# Side-chain swaps in a nanobody against an Anabaena ATPase

The target is an ATPase from Anabaena sp. FACHB-1237, possibly a single domain of it.

Target sequence: MDNLLSQVKAESSAINSVNIGNISIFGGADKSYESDPLMDNLLSQVKGDIAKKEAEEELRKQAEIAREKQRQAEIKAQELVKLEKQAQEWLKKLDPLSTEGLWFEGFARNYPSKLAAAIDYLNDN

Starting nanobody, numbered sequentially like the target: QVQLVESGGGLVQAGDSLRLSCAASGRTFSIKNMGWFRQAPGKERERVASIRISNGNIDYADSVKGRFTISRDNAKRTLYLQMNTLKPEDTAVYYCAARTRSRKDYWGQGTQVTVSS

Predicted starting complex, target first:
């Protein structure tokens, strides 16, 4: 949001309020410092246009962030579903008396479920 | 390859203590988990205690918690099981086992522990 119009009205001001000083669209309107009804209306309209543009850009940025956040969440959810399916199939085949089963028993003791334990066991051990 | 050799078993009376040792040799740098398992005659093998090498996390079977302590001496590449307040039901062949990062398992030949009442 950094166009020169954002700098037209300055409290002697920041980049988004360009201090152009006594700019006049009509050239000779600079004789009155307190008010010129036509200049005041024009400056007010420009300030409103700039604020609207900045608000629209901020909304676009927030929408882009939200969309990316949702995309990342969907990727993570799909990966979790894949891991759950793998763990469920592994648990079906696991002989609890086998060497693998005995190691898994100890690993799983602090998990809320065997499925949660199996996901971690297979992914990292 | 990894080789594991247990020692320290024997005949003791109820209430006595024993300390088992498991000397590891070979490619021990690849070991991720070590543990003690036991099997009594006519019974299925069960986990007694295990330790994860990377973080030191330890797990005990409920039947030995508070009485047995697993520990490890990295310099000697030796796993220990301190068994206190032994009971006749602790009578079994005790095995040391190791699991590598490639999920290969290695077992010792076992050491007999007999606890008389």
């Amino acid at each position: 949001m950094d166009n020169l119009l954002s700098q037209v009205k300055a409290e002697s001001s920041a980049i988004n309020s360009v201090n152009i000083g006594n700019i006049s669209i009509f050239g000779g309107a600079d004789k009155s410092y307190e008010s010129d009804p036509l200049m005041d209306n024009l400056l007010s309209q420009v300030k409103g246009d700039i604020a609207k543009k900045e608000a629209e850009e901020e909304l676009r940025k927030q929408a882009e962030i939200a969309r990316e956040k949702q995309r990342q969440a969907e990727i993570k959810a799909q990966e979790l579903v894949k891991l759950e399916k793998q763990a469920q199939e592994w648990l079906k085949k696991l002989d609890p008396l086998s060497t693998e089963g005995l190691w898994f028993e100890g690993f799983a003791r602090n998990y809320p479920s065997k499925l949660a334990a199996a996901i971690d066991y297979l992914n990292d051990n | 390859q990894v080789q594991l050799v247990e020692s320290g078993g024997g005949l003791v009376q109820a209430g006595d203590s024993l300390r088992l040792s498991c000397a590891a040799s070979g490619r021990t740098f690849s070991i991720k988990n070590m543990g003690w398992f036991r099997q009594a005659p006519g019974k299925e093998r069960e986990r007694v205690a295990s330790i994860r090498i990377s973080n030191g996390n330890i797990d005990y079977a409920d039947s030995v918690k508070g009485r047995f302590t697993i520990s490890r001496d990295n310099a000697k590449r030796t796993l220990y099981l301190q068994m206190n307040t032994l009971k006749p039901e602790d009578t079994a062949v005790y095995y040391c086992a190791a699991r590598t990062r490639s999920r290969k398992d290695y077992w010792g030949q076992g050491t007999q522990v007999t606890v008389s009442s």

Every structure and every effect on binding described here is a computed prediction, not a measurement.

## R52Y

Arg52, in the binder's CDR2, forms a salt bridge with the target's Asp124. Under R52Y, the interface is predicted to become stronger, and this candidate becomes the parent, the design on which further swaps are made.

Tyr52 lies against the target's Trp103, Gly106 and Phe107 and hydrogen-bonds to the backbone of Trp103 and Phe107. A ring with a polar tip probably suits this aromatic, helical surface better than a flexible charged chain.

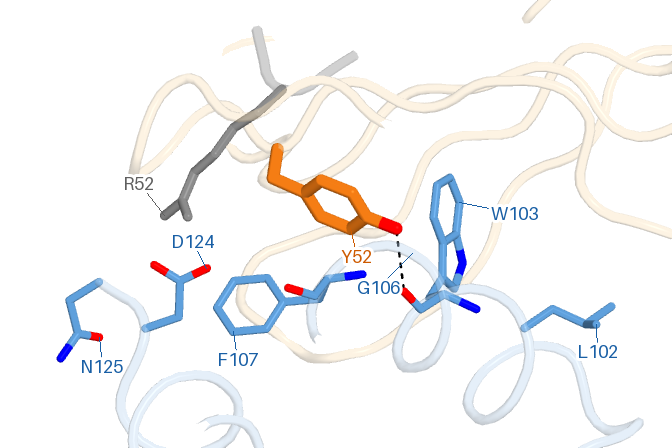
R52Y near the target's Trp103, Gly106, Phe107 and Asp124, with the old side chain gray, the new one orange and target residues blue. Each close-up shows one of several predicted models, with close polar atoms joined by dashes; the description keeps to bonds found in a majority of the models.

## Y52L + R103Y

The binder's Tyr52 holds the aromatic patch, while its CDR3 residue Arg103 hydrogen-bonds to the backbone of the target's Leu122. In the Y52L + R103Y variant, the predicted interaction is greatly weakened, and the parent stays.

No reliable binding geometry emerges. Leucine lacks tyrosine's ring and hydroxyl, which may matter, but the two swaps cannot be judged separately.

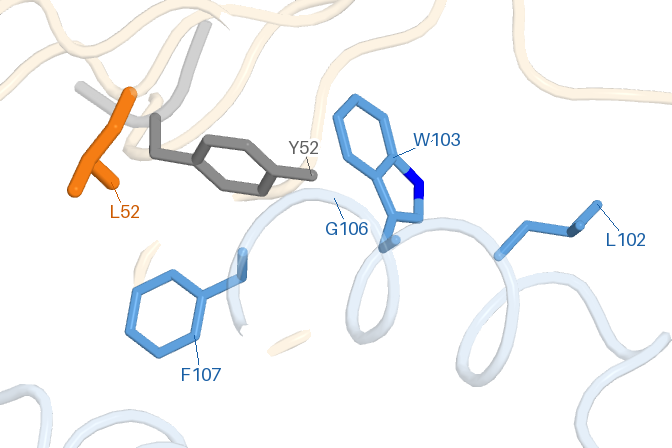
Y52L with the target's Leu102, Trp103, Gly106 and Phe107.

## S54T

Ser54 in CDR2 hydrogen-bonds to the target's Asp124. In this binder, S54T does not appreciably alter predicted binding, and it is not kept.

Thr54 gives up the bond and only grazes the target's Asn125, suggesting that this hydrogen bond contributes little by itself.

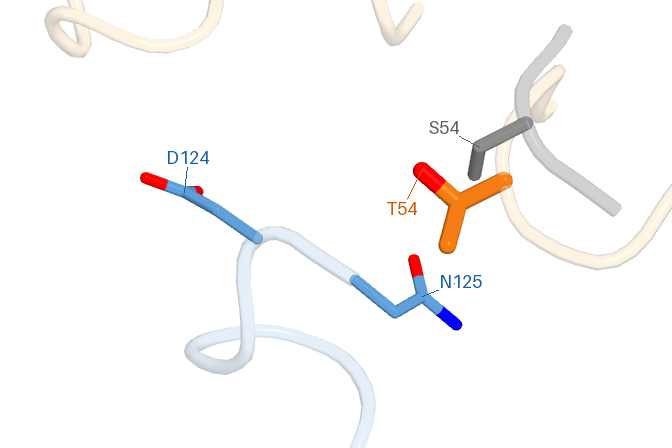
S54T beside the target's Asp124 and Asn125.

## N55R

Asn55, also in CDR2, brushes the target's Phe107 and Tyr111. With N55R, computed binding holds steady against the parent, which is retained.

Arg55 packs against Phe107, hydrogen-bonds to Tyr111 and forms a salt bridge with the target's Asp120. The cost of ordering and desolvating a long charged side chain may offset these additions.

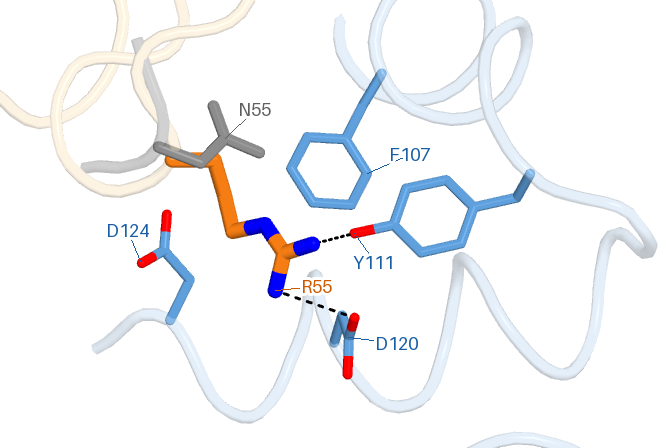
N55R with the target's Phe107, Tyr111, Asp120 and Asp124.

## S54P

The parent's Ser54 still bonds to the target's Asp124. If S54P is introduced, binding is expected to weaken sharply, so the serine stays.

Pro54 makes no lasting contact, and the binder's Tyr52 loses its bond to the backbone of the target's Trp103. Since threonine drops the Asp124 bond harmlessly, the likelier cause is proline's constraint on the loop in this parent.

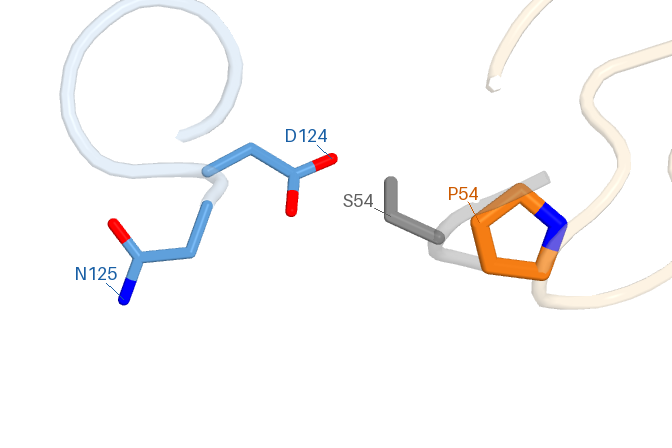
S54P beside the target's Asp124 and Asn125.

## N33I + N55R

Asn33 in CDR1 rests on the target's Trp103, and the binder's Asn55 lightly touches Phe107 and Tyr111. Predicted affinity following N33I + N55R turns out higher, and both swaps pass into the new parent.

Ile33 spans the target's Trp103 and Tyr121, while Arg55 again engages Phe107, Tyr111 and Asp120. Because N55R alone is neutral, the gain points to Ile33, alone or in concert with Arg55. A branched hydrocarbon plausibly fits between aromatic rings better than an amide.

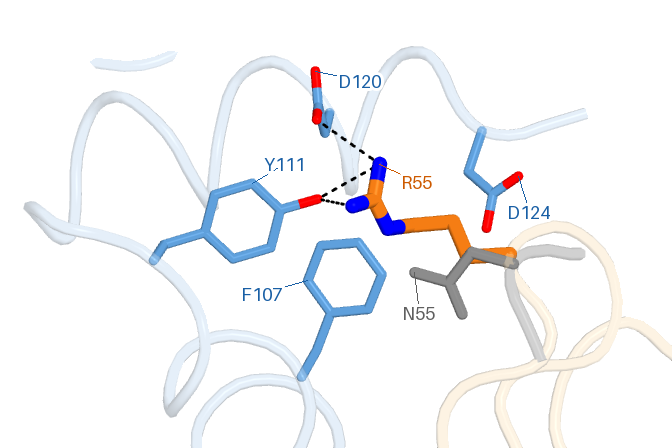
N55R with the target's Phe107, Tyr111, Asp120 and Asp124.

## S54P with Ile33 and Arg55 present

The binder's Ser54 now hydrogen-bonds to the target's Asp124 and the backbone of Asn125. Under S54P, the modelled interface becomes weaker, and the parent is unchanged.

Pro54 just reaches Asp124. The binder's Tyr52 shifts toward that aspartate, losing its backbone bonds to the target's Trp103 and Phe107. In this setting too, proline seems to disturb the tyrosine's seating.

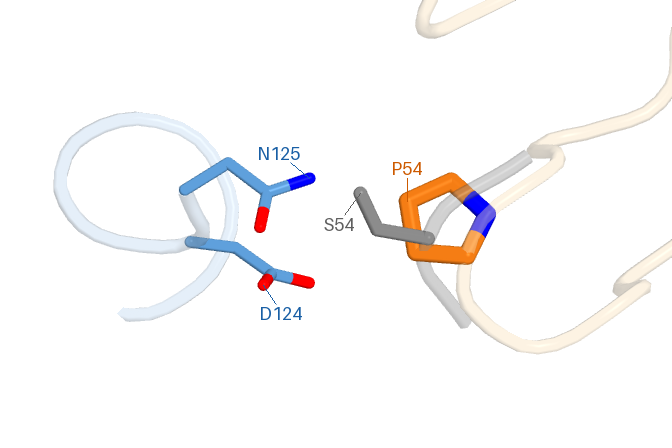
S54P with the target's Asp124 and Asn125.

## F29D + S54P + R99I

Phe29 in CDR1 has no persistent target contact, and Ser54 bonds to the target's Asp124 and Asn125. Arg99 in CDR3 packs against the target's Glu100 and Trp103, forming a salt bridge with the former. In the F29D + S54P + R99I variant, the predicted interaction is strengthened, and all three swaps are carried forward.

Asp29 remains clear of the target, Pro54 packs against Asp124, and Ile99 sits on the target's Thr99 and Glu100. The binder's Lys32 gains packing and a backbone hydrogen bond with the target's Tyr121. S54P alone is unfavorable on the same parent, so the benefit presumably needs one or both of its companions. Compact packing by Ile99 is a plausible contributor, but no variant isolates it.

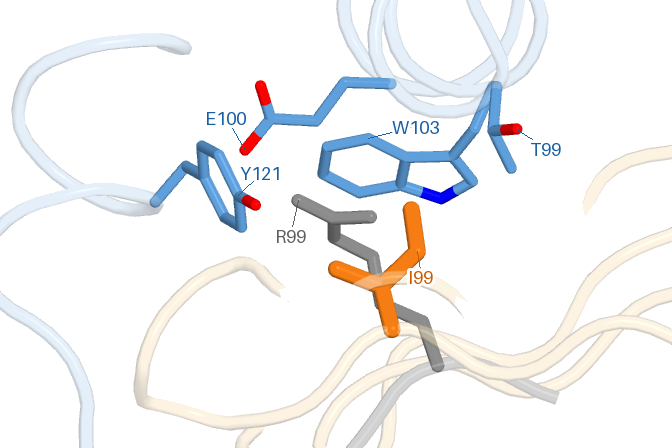
R99I with the target's Thr99, Glu100, Trp103 and Tyr121.

## Y52V + R103F

The binder's Tyr52 now packs against the target's Trp103, Phe107, Tyr121 and Asp124, and hydrogen-bonds to Asp124. The binder's Arg103 lies along Glu100, Tyr121 and Leu122. In this binder, Y52V + R103F greatly reduces predicted binding, and the pair is dropped.

Val52 retains only Phe107 and Tyr121, while the new Phe103 lands on the target's Trp90, Lys93 and Leu94. The binder appears to shift, and either swap could be responsible.

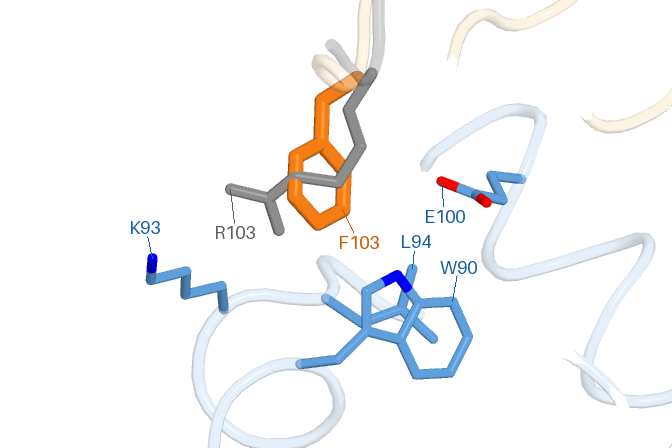
R103F with the target's Trp90, Lys93, Leu94 and Glu100, the old binder overlaid on the new pose.

## P54R

The binder's Pro54 packs against the target's Asp124. With P54R, computed binding deteriorates steeply relative to the parent, which keeps its proline.

Arg54 rests on the target's Asn125 instead of pairing with Asp124, and the binder's Lys32 and Arg47 lose backbone hydrogen bonds to the target. A bulky residue here may unsettle the pose, and a nearby acid evidently does not guarantee a salt bridge.

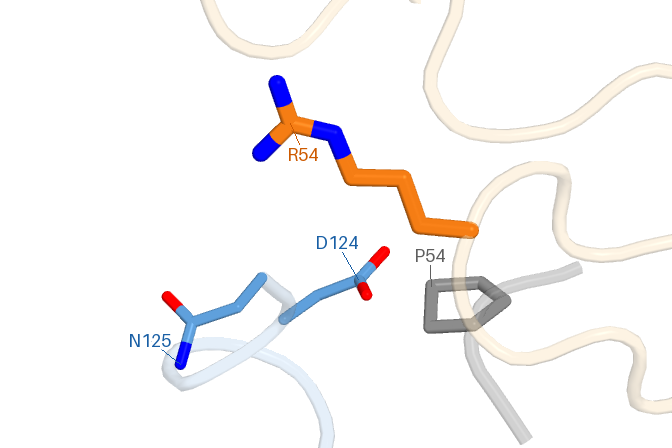
P54R beside the target's Asp124 and Asn125.

## S50L + D105I

Ser50 in CDR2 skims the target's Trp103, while Asp105 in CDR3 packs against and hydrogen-bonds to the target's Thr99. If S50L + D105I is introduced, binding is expected to weaken severely, and neither swap is adopted.

The complex has no dependable predicted arrangement. Leucine might crowd the tryptophan, and isoleucine's side chain cannot hydrogen-bond to the threonine, but their shares are unknown.

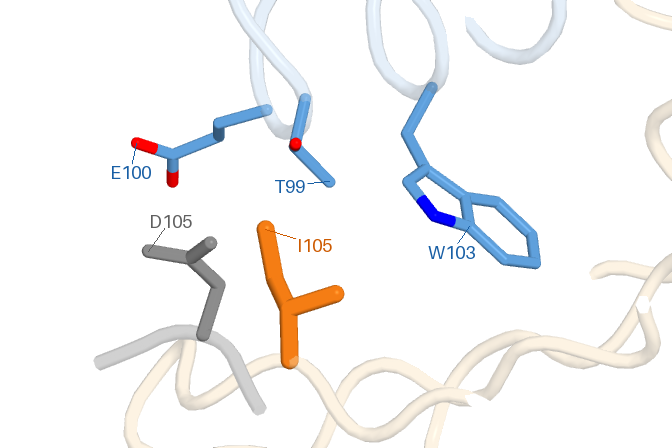
D105I with the target's Thr99, Glu100 and Trp103.

## D105E

This candidate lengthens the binder's Asp105, partner of the target's Thr99, by one methylene. Predicted affinity following D105E turns out much lower, so aspartate remains.

The new glutamate keeps both the hydrogen bond and the packing, so local contacts do not explain the loss. Elsewhere, the binder's Lys32 and Ile33 lose contacts with the target's Asp124 and Tyr121, respectively. The extra length may displace the binder as a whole.

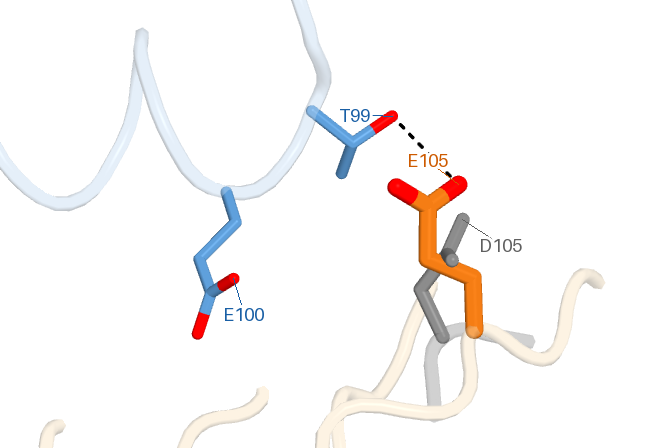
D105E beside the target's Thr99 and Glu100.

## K32S + I33V

In CDR1, Lys32 packs against the target's Tyr121 and Asp124 and bonds to their backbones, while Ile33 spans Trp103 and Tyr121. Under K32S + I33V, the modelled interface becomes neither stronger nor weaker, and the parent stands.

Ser32 hydrogen-bonds to the target's Asn125, and Val33 keeps Trp103. New contacts elsewhere, including the binder's Ile99 on that tryptophan, may compensate for the shorter side chains.

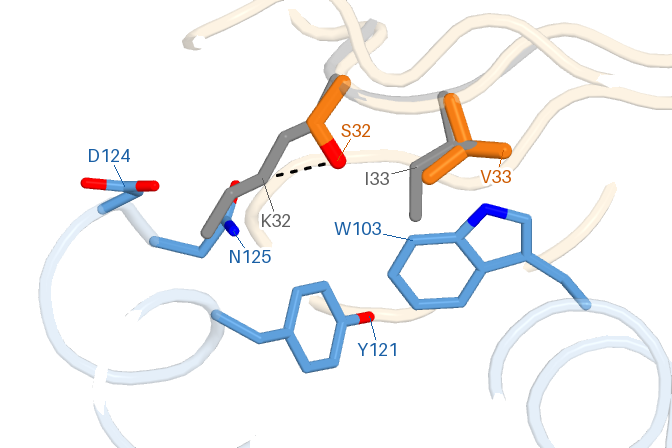
K32S + I33V with the target's Trp103, Tyr121, Asp124 and Asn125.

## Y52L + N57I + R103G

The binder's Tyr52 covers the aromatic patch and Asp124, its Asn57 grazes the target's Phe107, and its Arg103 lies along Glu100, Tyr121 and Leu122. In the Y52L + N57I + R103G variant, the predicted interaction is greatly weakened, and the candidate is set aside.

Ile57 packs against Phe107, but Leu52 holds only Tyr121 and Gly103 scarcely reaches Glu100. Shrinking two broadly engaged side chains probably costs more than the isoleucine adds.

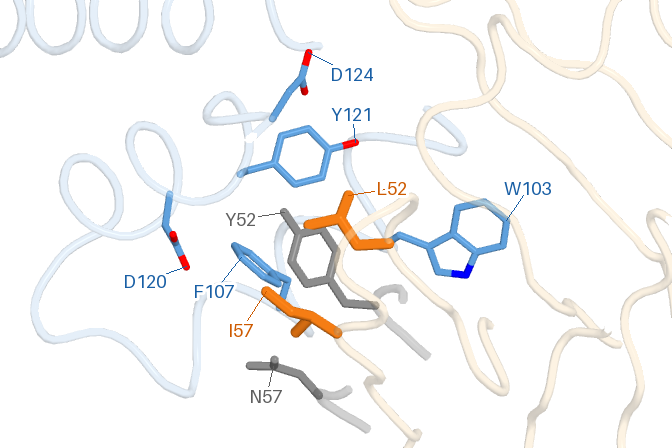
Y52L and N57I with the target's Trp103, Phe107, Asp120, Tyr121 and Asp124.

## Y52F

This swap removes only the hydroxyl of the binder's Tyr52, which bonds to the target's Asp124 while the ring lies among the aromatics. In this binder, Y52F sharply reduces predicted binding, and tyrosine is retained.

Phe52 keeps the target's Phe107 and Tyr121 but loses Trp103 and Asp124. The hydroxyl appears to hold the ring in register, consistent with the poor showing of every candidate bearing leucine or valine here.

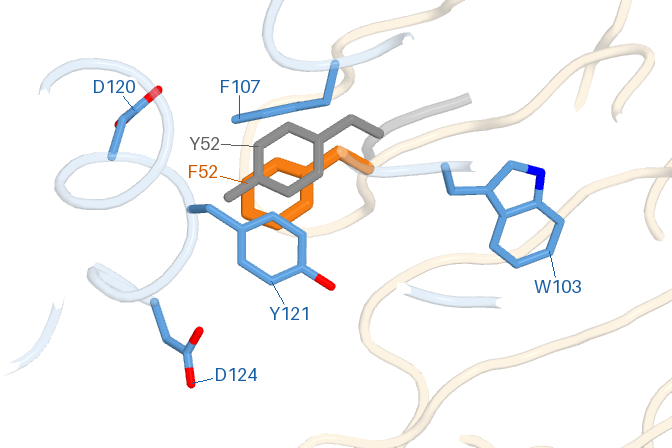
Y52F with the target's Trp103, Phe107, Asp120, Tyr121 and Asp124.

## N57I + R101P + D105T

The binder's Asn57 brushes the target's Phe107, while in CDR3 Arg101 rests on Asn125 and Asp105 bonds to Thr99. With N57I + R101P + D105T, computed binding deteriorates against the parent, which carries on.

Ile57 spreads over the target's Phe107, Asn110 and Tyr111, but Pro101 loses contact and Thr105 touches Thr99 without a hydrogen bond. The binder's Arg47 also loses its salt bridge to the target's Glu105. These losses may together outweigh the added packing.

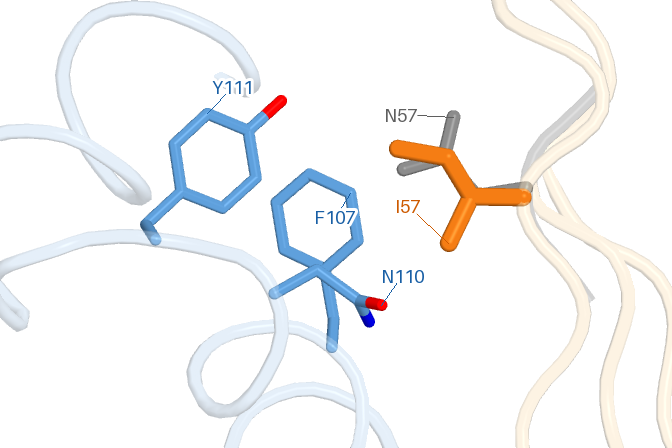
N57I with the target's Phe107, Asn110 and Tyr111.

## I33M + A97V + I99N

The binder's Ile33 spans the target's Trp103 and Tyr121. In CDR3, Ala97 lightly touches the target's Thr99, and Ile99 packs against Thr99 and Glu100. If I33M + A97V + I99N is introduced, binding is expected to weaken greatly, and the parent is kept.

All three new side chains meet the target's Trp103, with Met33 also reaching Phe107, while the binder's Tyr52 and Arg47 lose their packing on that tryptophan. Crowding around its ring is a possible cause, though no single swap can be blamed.

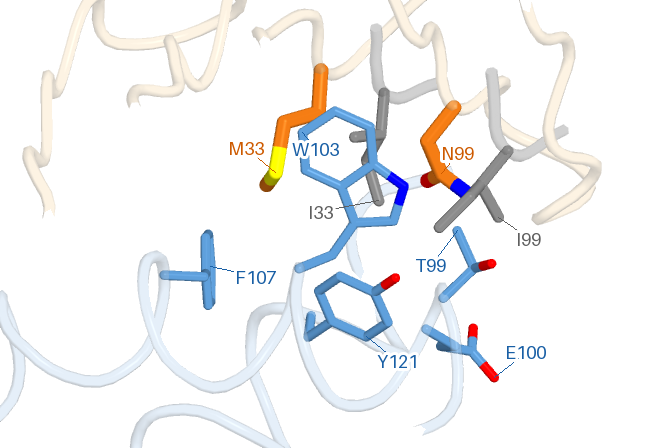
I33M and I99N with the target's Thr99, Glu100, Trp103, Phe107 and Tyr121.

## The resulting design and the target's preferences

The best design overall carries F29D + N33I + R52Y + S54P + N55R + R99I. It is predicted to bind far better than the starting nanobody, through a confidently modelled interface.

Final sequence: QVQLVESGGGLVQAGDSLRLSCAASGRTDSIKIMGWFRQAPGKERERVASIYIPRGNIDYADSVKGRFTISRDNAKRTLYLQMNTLKPEDTAVYYCAAITRSRKDYWGQGTQVTVSS

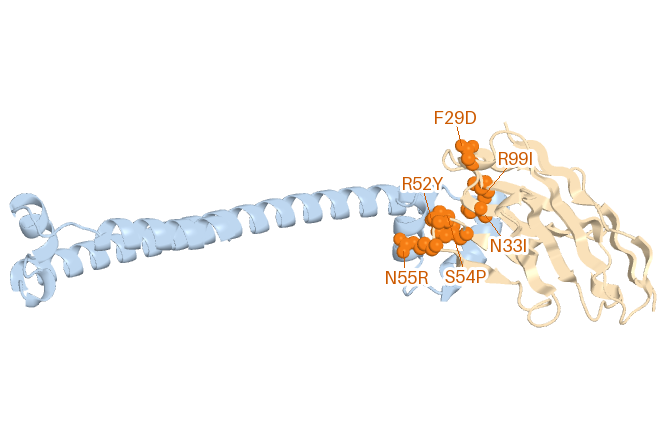
The whole final complex, with the target pale blue, the binder pale orange and side chains that differ from the start as orange spheres.

The predictions favor a binder that covers the target's Trp103, Phe107 and Tyr121 while meeting the polar groups around them. Binder position 52 shows the clearest preference, for tyrosine with both its ring and its hydroxyl. Position 33 suits a branched hydrophobe, either isoleucine or, alongside Ser32, valine. Toward the target's Thr99 and Glu100, the favored design presents isoleucine at binder position 99, a short aspartate at 105 and arginine at 103, although only the aspartate is tested alone.

Around this center, the binder's Phe37, Arg45 and Arg47 pack against the target's Leu102, and its Asp59 and Asp62 pair with Arg109, all untested by swaps. The binder's Arg55 pairs with Asp120 and Asp124, though arginine there brings no predicted gain by itself.

The predictions argue against removing the hydroxyl at binder position 52, lengthening the acid at 105 or placing arginine at 54. Proline at 54 is favored only in the company of Asp29 and Ile99. Extra contacts or hydrophobic bulk are no assurance of better predicted binding, especially when they come at the expense of the tyrosine's hold on the aromatic patch.